# Mutating a minibinder against UPF0102 protein KDB20_11150

The target is UPF0102 protein KDB20_11150 from a Microthrixaceae bacterium.

Target sequence: MSTQRSTIGRDGETVAANWYLRAGYEIEARNWHCREGELDIVAHRIDERGVACVVVCEVKTRSSARFGSAAEAVTRSKQYKIRAATVRYLAQRDGGPCSIRFDVAVVDRSPHGYGVRVIEGAF

Starting binder sequence: MKLTIKQKINILINSPDAQLALEVAIDLIKKFKELNKEERKEMIEFIKKEIGIGDGENKFLASELYKILKELQ

The predicted pose of the binder on its target:
Amino acid sequence: MSTQRSTIGRDGETVAANWYLRAGYEIEARNWHCREGELDIVAHRIDERGVACVVVCEVKTRSSARFGSAAEAVTRSKQYKIRAATVRYLAQRDGGPCSIRFDVAVVDRSPHGYGVRVIEGAF
Amino acid sequence: MKLTIKQKINILINSPDAQLALEVAIDLIKKFKELNKEERKEMIEFIKKEIGIGDGENKFLASELYKILKELQ
Repeated sequence: MSTQRSTIGRDGETVAANWYLRAGYEIEARNWHCREGELDIVAHRIDERGVACVVVCEVKTRSSARFGSAAEAVTRSKQYKIRAATVRYLAQRDGGPCSIRFDVAVVDRSPHGYGVRVIEGAF
Repeated sequence: MKLTIKQKINILINSPDAQLALEVAIDLIKKFKELNKEERKEMIEFIKKEIGIGDGENKFLASELYKILKELQ
């Protein structure tokens, strides 16, 4: 019996993860889950002073449908869950002081492949 | 652990800056791990009380911190 997981969602997350890699980030975690919620991508980059900037990115994958205003926003409820999960993640993280940023990656699937737009500091 | 822990809890609950509140929550978890059994109990009771009377927009984050500390206790 096959299990059909969210292959489209995983493809979109991979596209977003590759965007961070090309931008000089390292991926710490993908699909990190706890009771409070889920973190799609956790990445970091070390600045010139040796301080980590940790980015938590929510990935929104769309088929070629029209871009809607709902796709731009992460609801207050979802922001709450992401922040709660981030507290748990960082409590376990062995990395010292860090800054934290919350991004949204909008991934558009089309017949020609995937496009990605990252909204840094989306919330 | 002294007055600074209570001040940090006040910041967590009442700060309009969600980023600062998040950083304070993480710091409070680390401080909690350094506390003895009685100090942990006092901190948990204080947070529970402050959540009930606080009116800051980060009250939800304080509630999640409370749950995490109860698990670490």

All structures are computed, and every binding outcome is a prediction from a modeled interface, not a measurement.

## 1. Asn10 to Lys, Glu23 to Tyr, Leu61 to Val

In the starting binder, Asn10 makes no steady contact, Glu23 grazes target Cys98, Ser99 and Ile100, and Leu61 rests against target Val87. With these mutations, the modeled binder appears to bind much more tightly and becomes the working design.

Tyr23 lies against target Ser99 and Ile100 and hydrogen-bonds to the latter's backbone. Val61 touches target Arg83 and Val87, Lys10 stays uninvolved, and binder Glu64 gains a salt bridge to target Arg88. An aromatic ring plausibly covers the target strand better than glutamate, though this mutant cannot apportion credit.

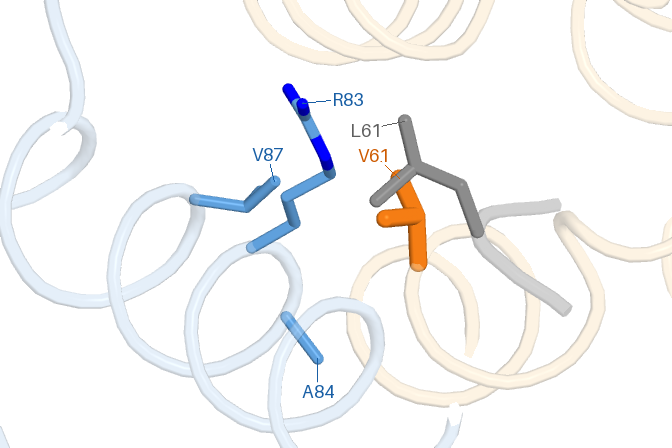
Leu61 to Val near target Arg83, Ala84 and Val87, with the old side chain gray, the new one orange and target residues blue. These views use one predicted model apiece and draw its polar contacts as dashes; the text follows the consensus of the predictions, so the two can differ.

## 2. Leu22 to Asp, Ile26 to Leu, Glu57 to Lys

Leu22 sits against target Thr86, Val87, Ile100 and Phe102, and Ile26 against Val87 and Leu90. Glu57, in a binder loop, pairs with target Arg76 and hydrogen-bonds to Tyr80. These mutations are predicted to be highly detrimental to binding.

No reliable pose emerges. Aspartate would bury a charge in a hydrophobic patch, and lysine would face a positive arginine, so either could be responsible.

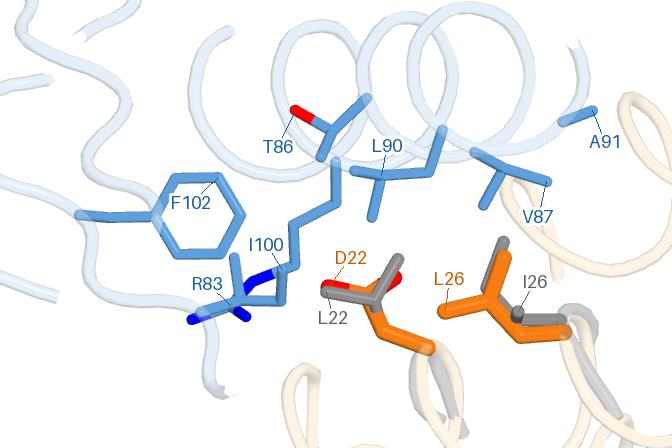
Leu22 to Asp and Ile26 to Leu, laid onto the earlier pose near target Val87, Leu90, Ile100 and Phe102.

## 3. Leu22 to Ala, Ile26 to Lys, Glu57 to Arg

The same hydrophobic pair in the binder's second helix changes, along with the glutamate facing target Arg76. Together, the mutations sharply lower predicted affinity.

The model again cannot place the binder confidently. Alanine probably leaves the hydrophobic patch underfilled, while Lys26 brings charge to it and Arg57 may repel target Arg76.

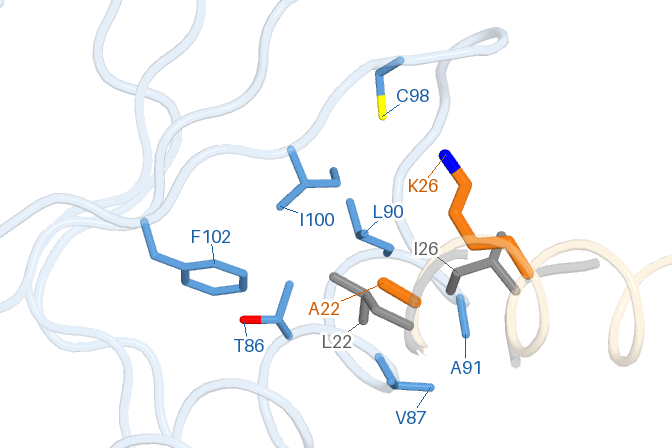
Leu22 to Ala and Ile26 to Lys, laid onto the earlier pose near target Val87, Leu90, Ile100 and Phe102.

## 4. Gln19 to Ile, Glu57 to Val, Glu71 to Trp

Gln19 hydrogen-bonds to target Arg83 and the Ile100 backbone, while Glu57 and Glu71 form salt bridges with target Arg76 and Arg88, respectively. Predicted binding strength is far lower than for the working design.

The binding mode is uncertain. None of these nonpolar replacements can pair with arginine as the originals do, and the combined loss may be too much.

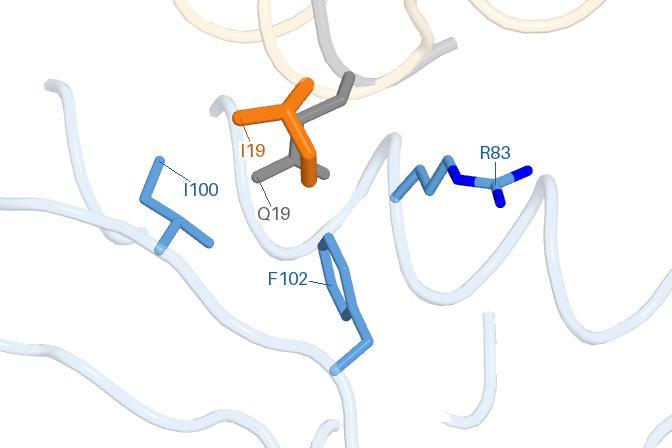
Gln19 to Ile near target Arg83, Ile100 and Phe102.

## 5. Ile26 to Thr, Phe60 to Ser, Ile68 to Val

Ile26 contacts target Val87 and Leu90, Phe60 covers Tyr80 and Lys81, and Ile68 meets Val87 and Arg88. With all three shortened, the modeled binder appears to bind much less tightly.

Thr26 only brushes the target, Ser60 keeps just target Tyr80, and Val68 just Arg88. The pose shifts, and binder Tyr23 loses its hold on target Ile100. Reduced nonpolar bulk along the target helix is the likely cause.

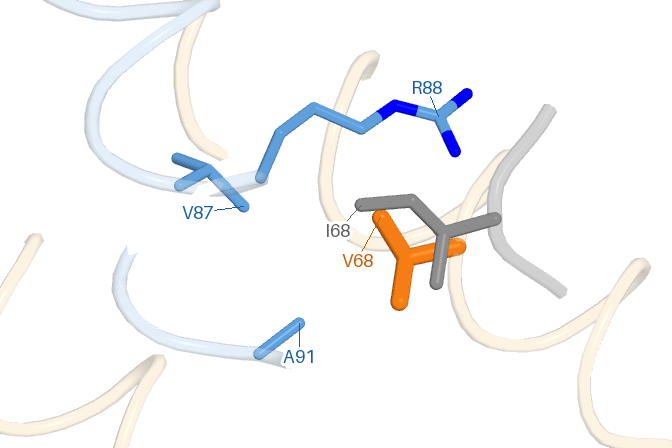
Ile68 to Val near target Val87, Arg88 and Ala91.

## 6. Tyr23 to Glu

Tyr23 covers target Ser99 and Ile100 and hydrogen-bonds to the Ile100 backbone. Restoring the original glutamate is predicted to be detrimental to binding.

Glu23 finds no stable partner. This single mutation supports a real contribution from tyrosine in the model, probably through both ring and hydroxyl.

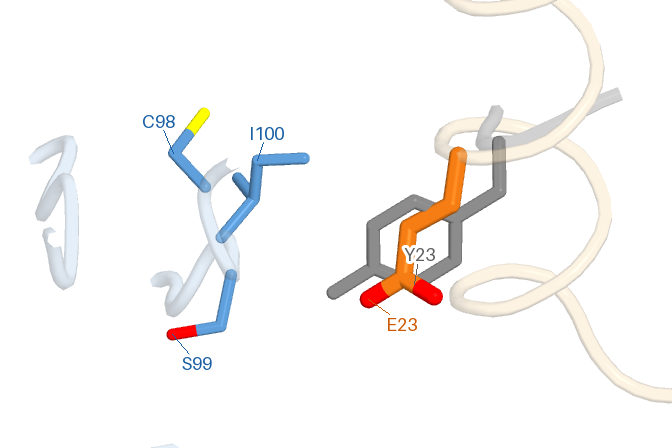
Tyr23 to Glu near target Cys98, Ser99 and Ile100.

## 7. Gln19 to Lys, Tyr23 to Phe, Ile26 to Leu

Gln19 and Tyr23 both hydrogen-bond to the backbone of target Ile100, and Ile26 touches target Val87 and Leu90. This combination lowers predicted affinity.

Phe23 keeps the ring contacts but lacks the hydroxyl, Lys19 scarcely reaches target Ile100, and Leu26 meets target Leu90 and Ala91. Binder Leu22 also loses target Ile100. A looser grip on the strand is a plausible explanation.

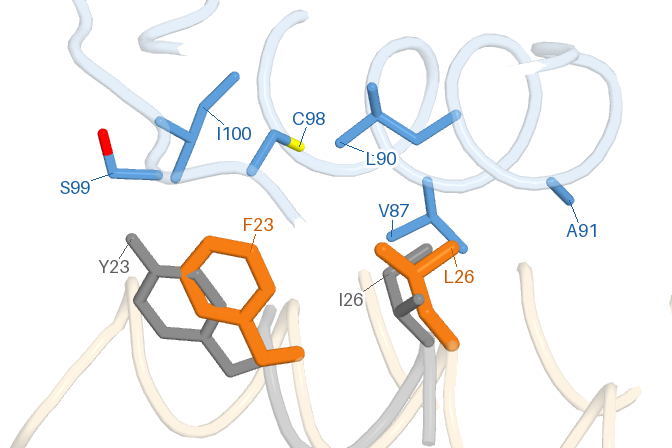
Tyr23 to Phe and Ile26 to Leu near target Val87, Leu90, Ser99 and Ile100.

## 8. Lys67 to Arg

Lys67, in the binder's fourth helix, forms a salt bridge with Glu36 in a target loop. Predicted binding strength is higher with arginine, and this mutant becomes the working design.

Arg67 keeps the bridge and also lies against target Arg35. The added contact from its broad guanidinium group apparently outweighs the nearby like charge.

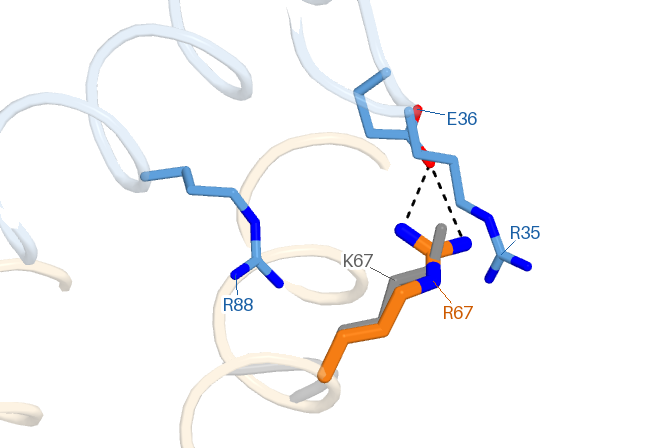
Lys67 to Arg near target Arg35, Glu36 and Arg88.

## 9. Ala18 to Trp, Tyr23 to Leu, Val61 to Leu

Ala18 touches target Arg83, Tyr23 hydrogen-bonds to the backbone of target Ile100, and Val61 now sits against target Arg83 and Ala84. With these mutations, the modeled binder appears to bind far less tightly.

Trp18 adds contacts with target Phe102 and Phe123, but Leu23 loses the hydrogen bond and Leu61 only skims target Val87. Binder Glu64 also loses its bridge to target Arg88. The bulkier residues at 18 and 61 may keep the binder from seating closely.

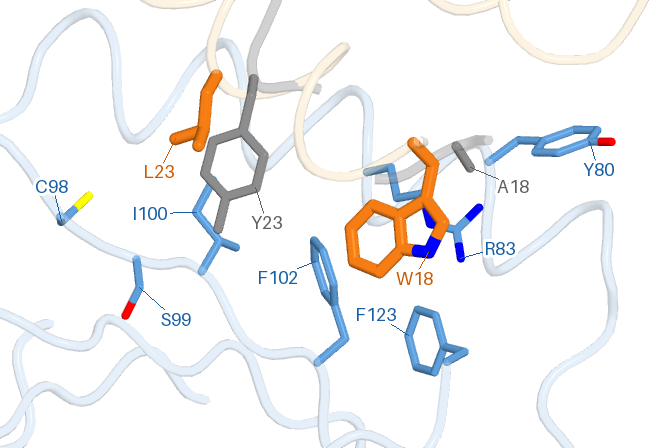
Ala18 to Trp and Tyr23 to Leu near target Arg83, Ile100, Phe102 and Phe123.

## 10. Ile26 to Val, Ile29 to Arg, Glu64 to Asp

Ile26 contacts target Val87 and Leu90, and Ile29 lightly touches Val87 and Ala91. Glu64 lies against target Ala84 and bridges to Arg88, close to the like-charged Glu36. These mutations are predicted to be strongly detrimental to binding.

No dependable pose results. Aspartate may be too short for the bridge, while valine removes nonpolar surface and arginine adds charge beside the hydrophobic patch.

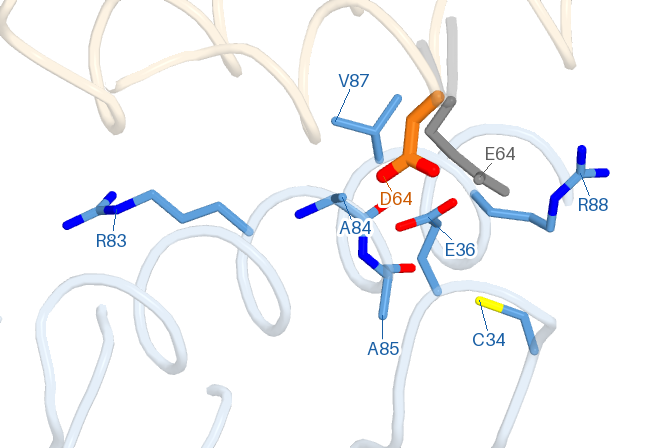
Glu64 to Asp, laid onto the earlier pose near target Glu36, Ala84 and Arg88.

## 11. Ala25 to Gly, Glu64 to Asp, Glu71 to Ile

Ala25 rests on target Val87, and Glu64 and Glu71 both pair with target Arg88. The mutations greatly lower predicted affinity.

The model settles on no convincing complex. Shortening one glutamate and removing the other may leave target Arg88 unpaired, and glycine can destabilize the binder's helix.

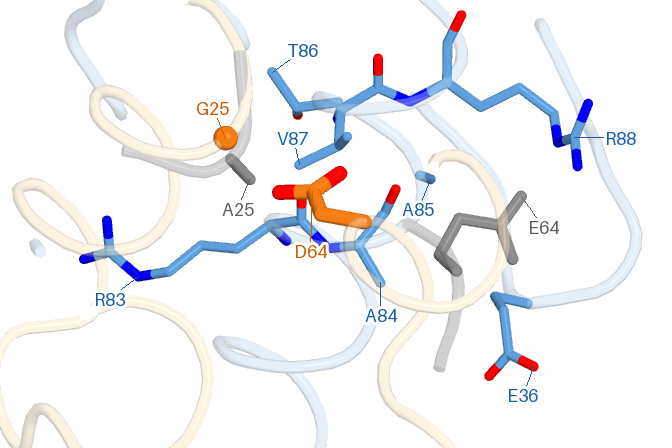
Glu64 to Asp and Ala25 to Gly, laid onto the earlier pose near target Ala84, Val87 and Arg88.

## 12. Glu57 to Leu, Val61 to Tyr, Ile68 to Asp

Glu57 pairs with target Arg76, Val61 fits against target Arg83 and Ala84, and Ile68 spans target Val87, Arg88 and Ala91. Predicted binding strength falls far below that of the working design.

The binder's placement is unreliable. Tyrosine may crowd the target helix, aspartate puts charge on a largely nonpolar surface, and leucine cannot form the salt bridge.

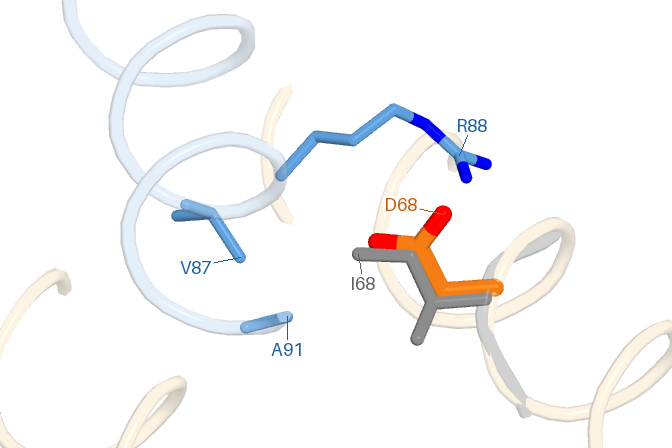
Ile68 to Asp, laid onto the earlier pose near target Val87, Arg88 and Ala91.

## 13. Phe60 to Lys, Arg67 to His, Ile68 to Tyr

Phe60 covers target Tyr80 and Lys81, Arg67 engages target Arg35 and Glu36, and Ile68 contacts target Val87, Arg88 and Ala91. With these mutations, the modeled binder appears to bind much more weakly.

Lys60 keeps its neighbors but sets a positive charge beside target Lys81. His67 loses the salt bridge, and Tyr68 no longer touches target Val87. Each could contribute.

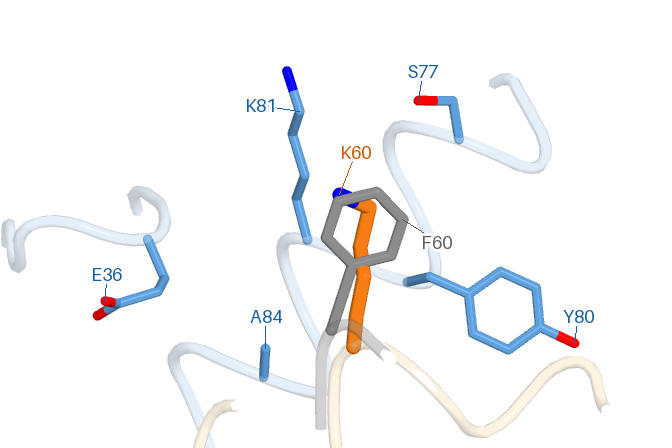
Phe60 to Lys near target Tyr80, Lys81 and Ala84.

## 14. Gly56 to Glu

Gly56 lies in a binder loop without steady target contact. Replacing it with glutamate is predicted to be detrimental to binding.

Glu56 makes no steady contact either, so the contacts do not explain the loss. The loop may favor glycine's flexibility in this context.

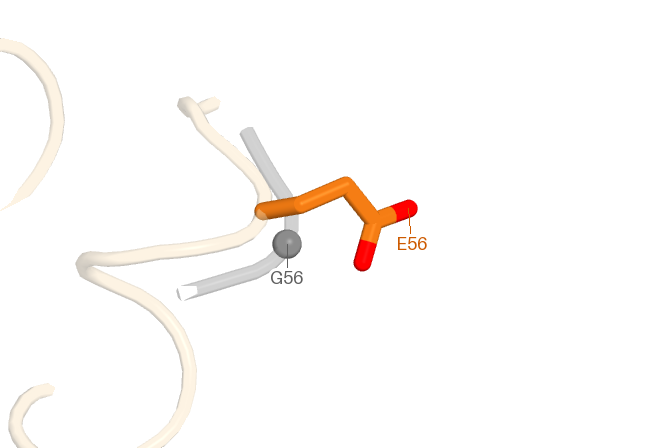
Gly56 to Glu, with no target residue close enough to be drawn.

## 15. Lys33 to Arg, Gly56 to Glu, Phe60 to Leu

Neither Lys33 nor Gly56 steadily touches the target in the working design, while Phe60 covers target Tyr80 and Lys81. Together, the mutations raise predicted affinity, and all three are carried forward.

Arg33 hydrogen-bonds to the backbone of target Ala91, Leu60 keeps the phenylalanine's partners, and Glu56 stays free. Binder Glu57 trades its Arg76 bridge for contact with target Ser77, and binder Asn58 meets target Tyr80. Because Glu56 is unfavorable alone, the gain probably involves Arg33, Leu60 or both.

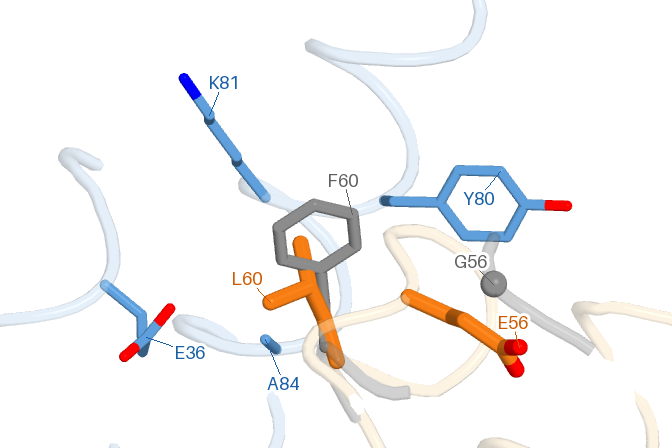
Phe60 to Leu and Gly56 to Glu, shown with target Glu36, Tyr80, Lys81 and Ala84.

## 16. Ile13 to Val, Ala18 to Pro, Gln19 to Met

Ile13 has no steady target contact, Ala18 touches target Arg83, and Gln19 hydrogen-bonds to target Arg83 and Ile100. Predicted binding strength is about level with the working design, which is retained.

Val13 remains uninvolved, Pro18 keeps the alanine's contact, and Met19 nestles against target Ile100 and Phe102. This nonpolar contact, perhaps helped by binder Glu57 regaining target Arg76, may offset the lost hydrogen bonds.

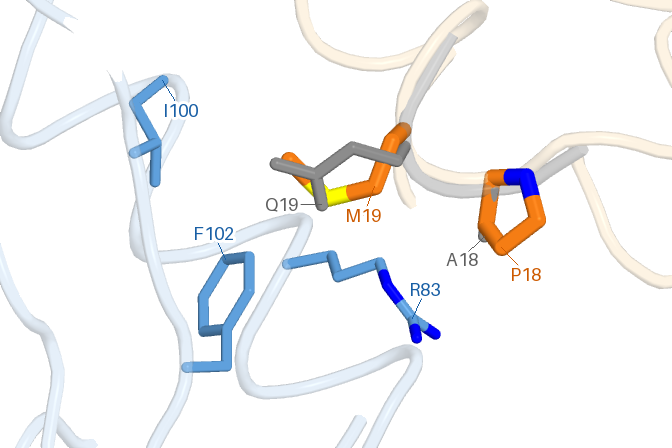
Gln19 to Met and Ala18 to Pro near target Arg83, Ile100 and Phe102.

## 17. Ile26 to Leu, Glu57 to Gln, Leu72 to Glu

Ile26 contacts target Val87 and Leu90, Glu57 meets target Ser77 and Tyr80, and Leu72 has no steady partner. With these mutations, the modeled binder appears to bind about as tightly, so the working design stands.

Leu26 preserves the hydrophobic contacts, Gln57 keeps target Tyr80 but loses Ser77, and Glu72 stays free. This tolerance suggests that the losses in mutants 2 and 7 arise mainly from the mutations accompanying Leu26.

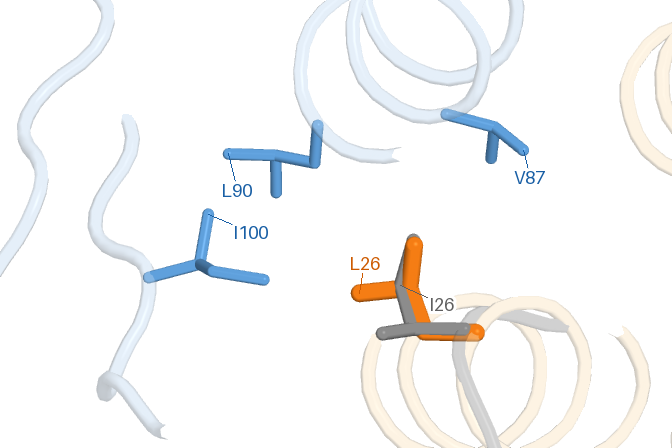
Ile26 to Leu near target Val87, Leu90 and Ile100.

## The final design and what the predictions favor

Mutant 15 is the best design, with a confidently modeled interface and much stronger predicted binding than the start. It carries Asn10 to Lys, Glu23 to Tyr, Lys33 to Arg, Gly56 to Glu, Phe60 to Leu, Leu61 to Val and Lys67 to Arg.

Final binder sequence: MKLTIKQKIKILINSPDAQLALYVAIDLIKKFRELNKEERKEMIEFIKKEIGIGDEENKLVASELYRILKELQ

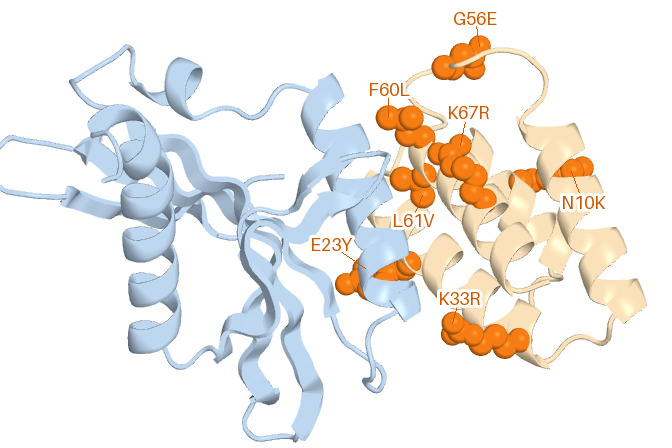
The final complex, with the target pale blue, the binder pale orange and side chains that differ from the start as orange spheres.

The predictions favor aliphatic side chains over target Val87, Leu90, Ile100 and Phe102: leucine at binder position 22, isoleucine or leucine at 26, and isoleucine at 68. Target Tyr80 and Lys81 accept leucine or phenylalanine at binder position 60, while compact residues at 18 and 61 suit target Arg83. Along the target strand, tyrosine is favored at binder position 23, with glutamine or methionine at 19.

Around this core, the models favor binder glutamates at 64 and 71 for target Arg88, arginine at 67 for target Glu36, and possibly arginine at 33 for the target Ala91 backbone. Binder position 57 accepts glutamate or glutamine. Only Tyr23 and Arg67 are supported by single mutations; the other preferences are inferred from combinations.

The predictions argue against placing charge in the hydrophobic core, shrinking its side chains, crowding binder position 61, shortening Glu64, or putting positive residues opposite target Arg76 and Lys81.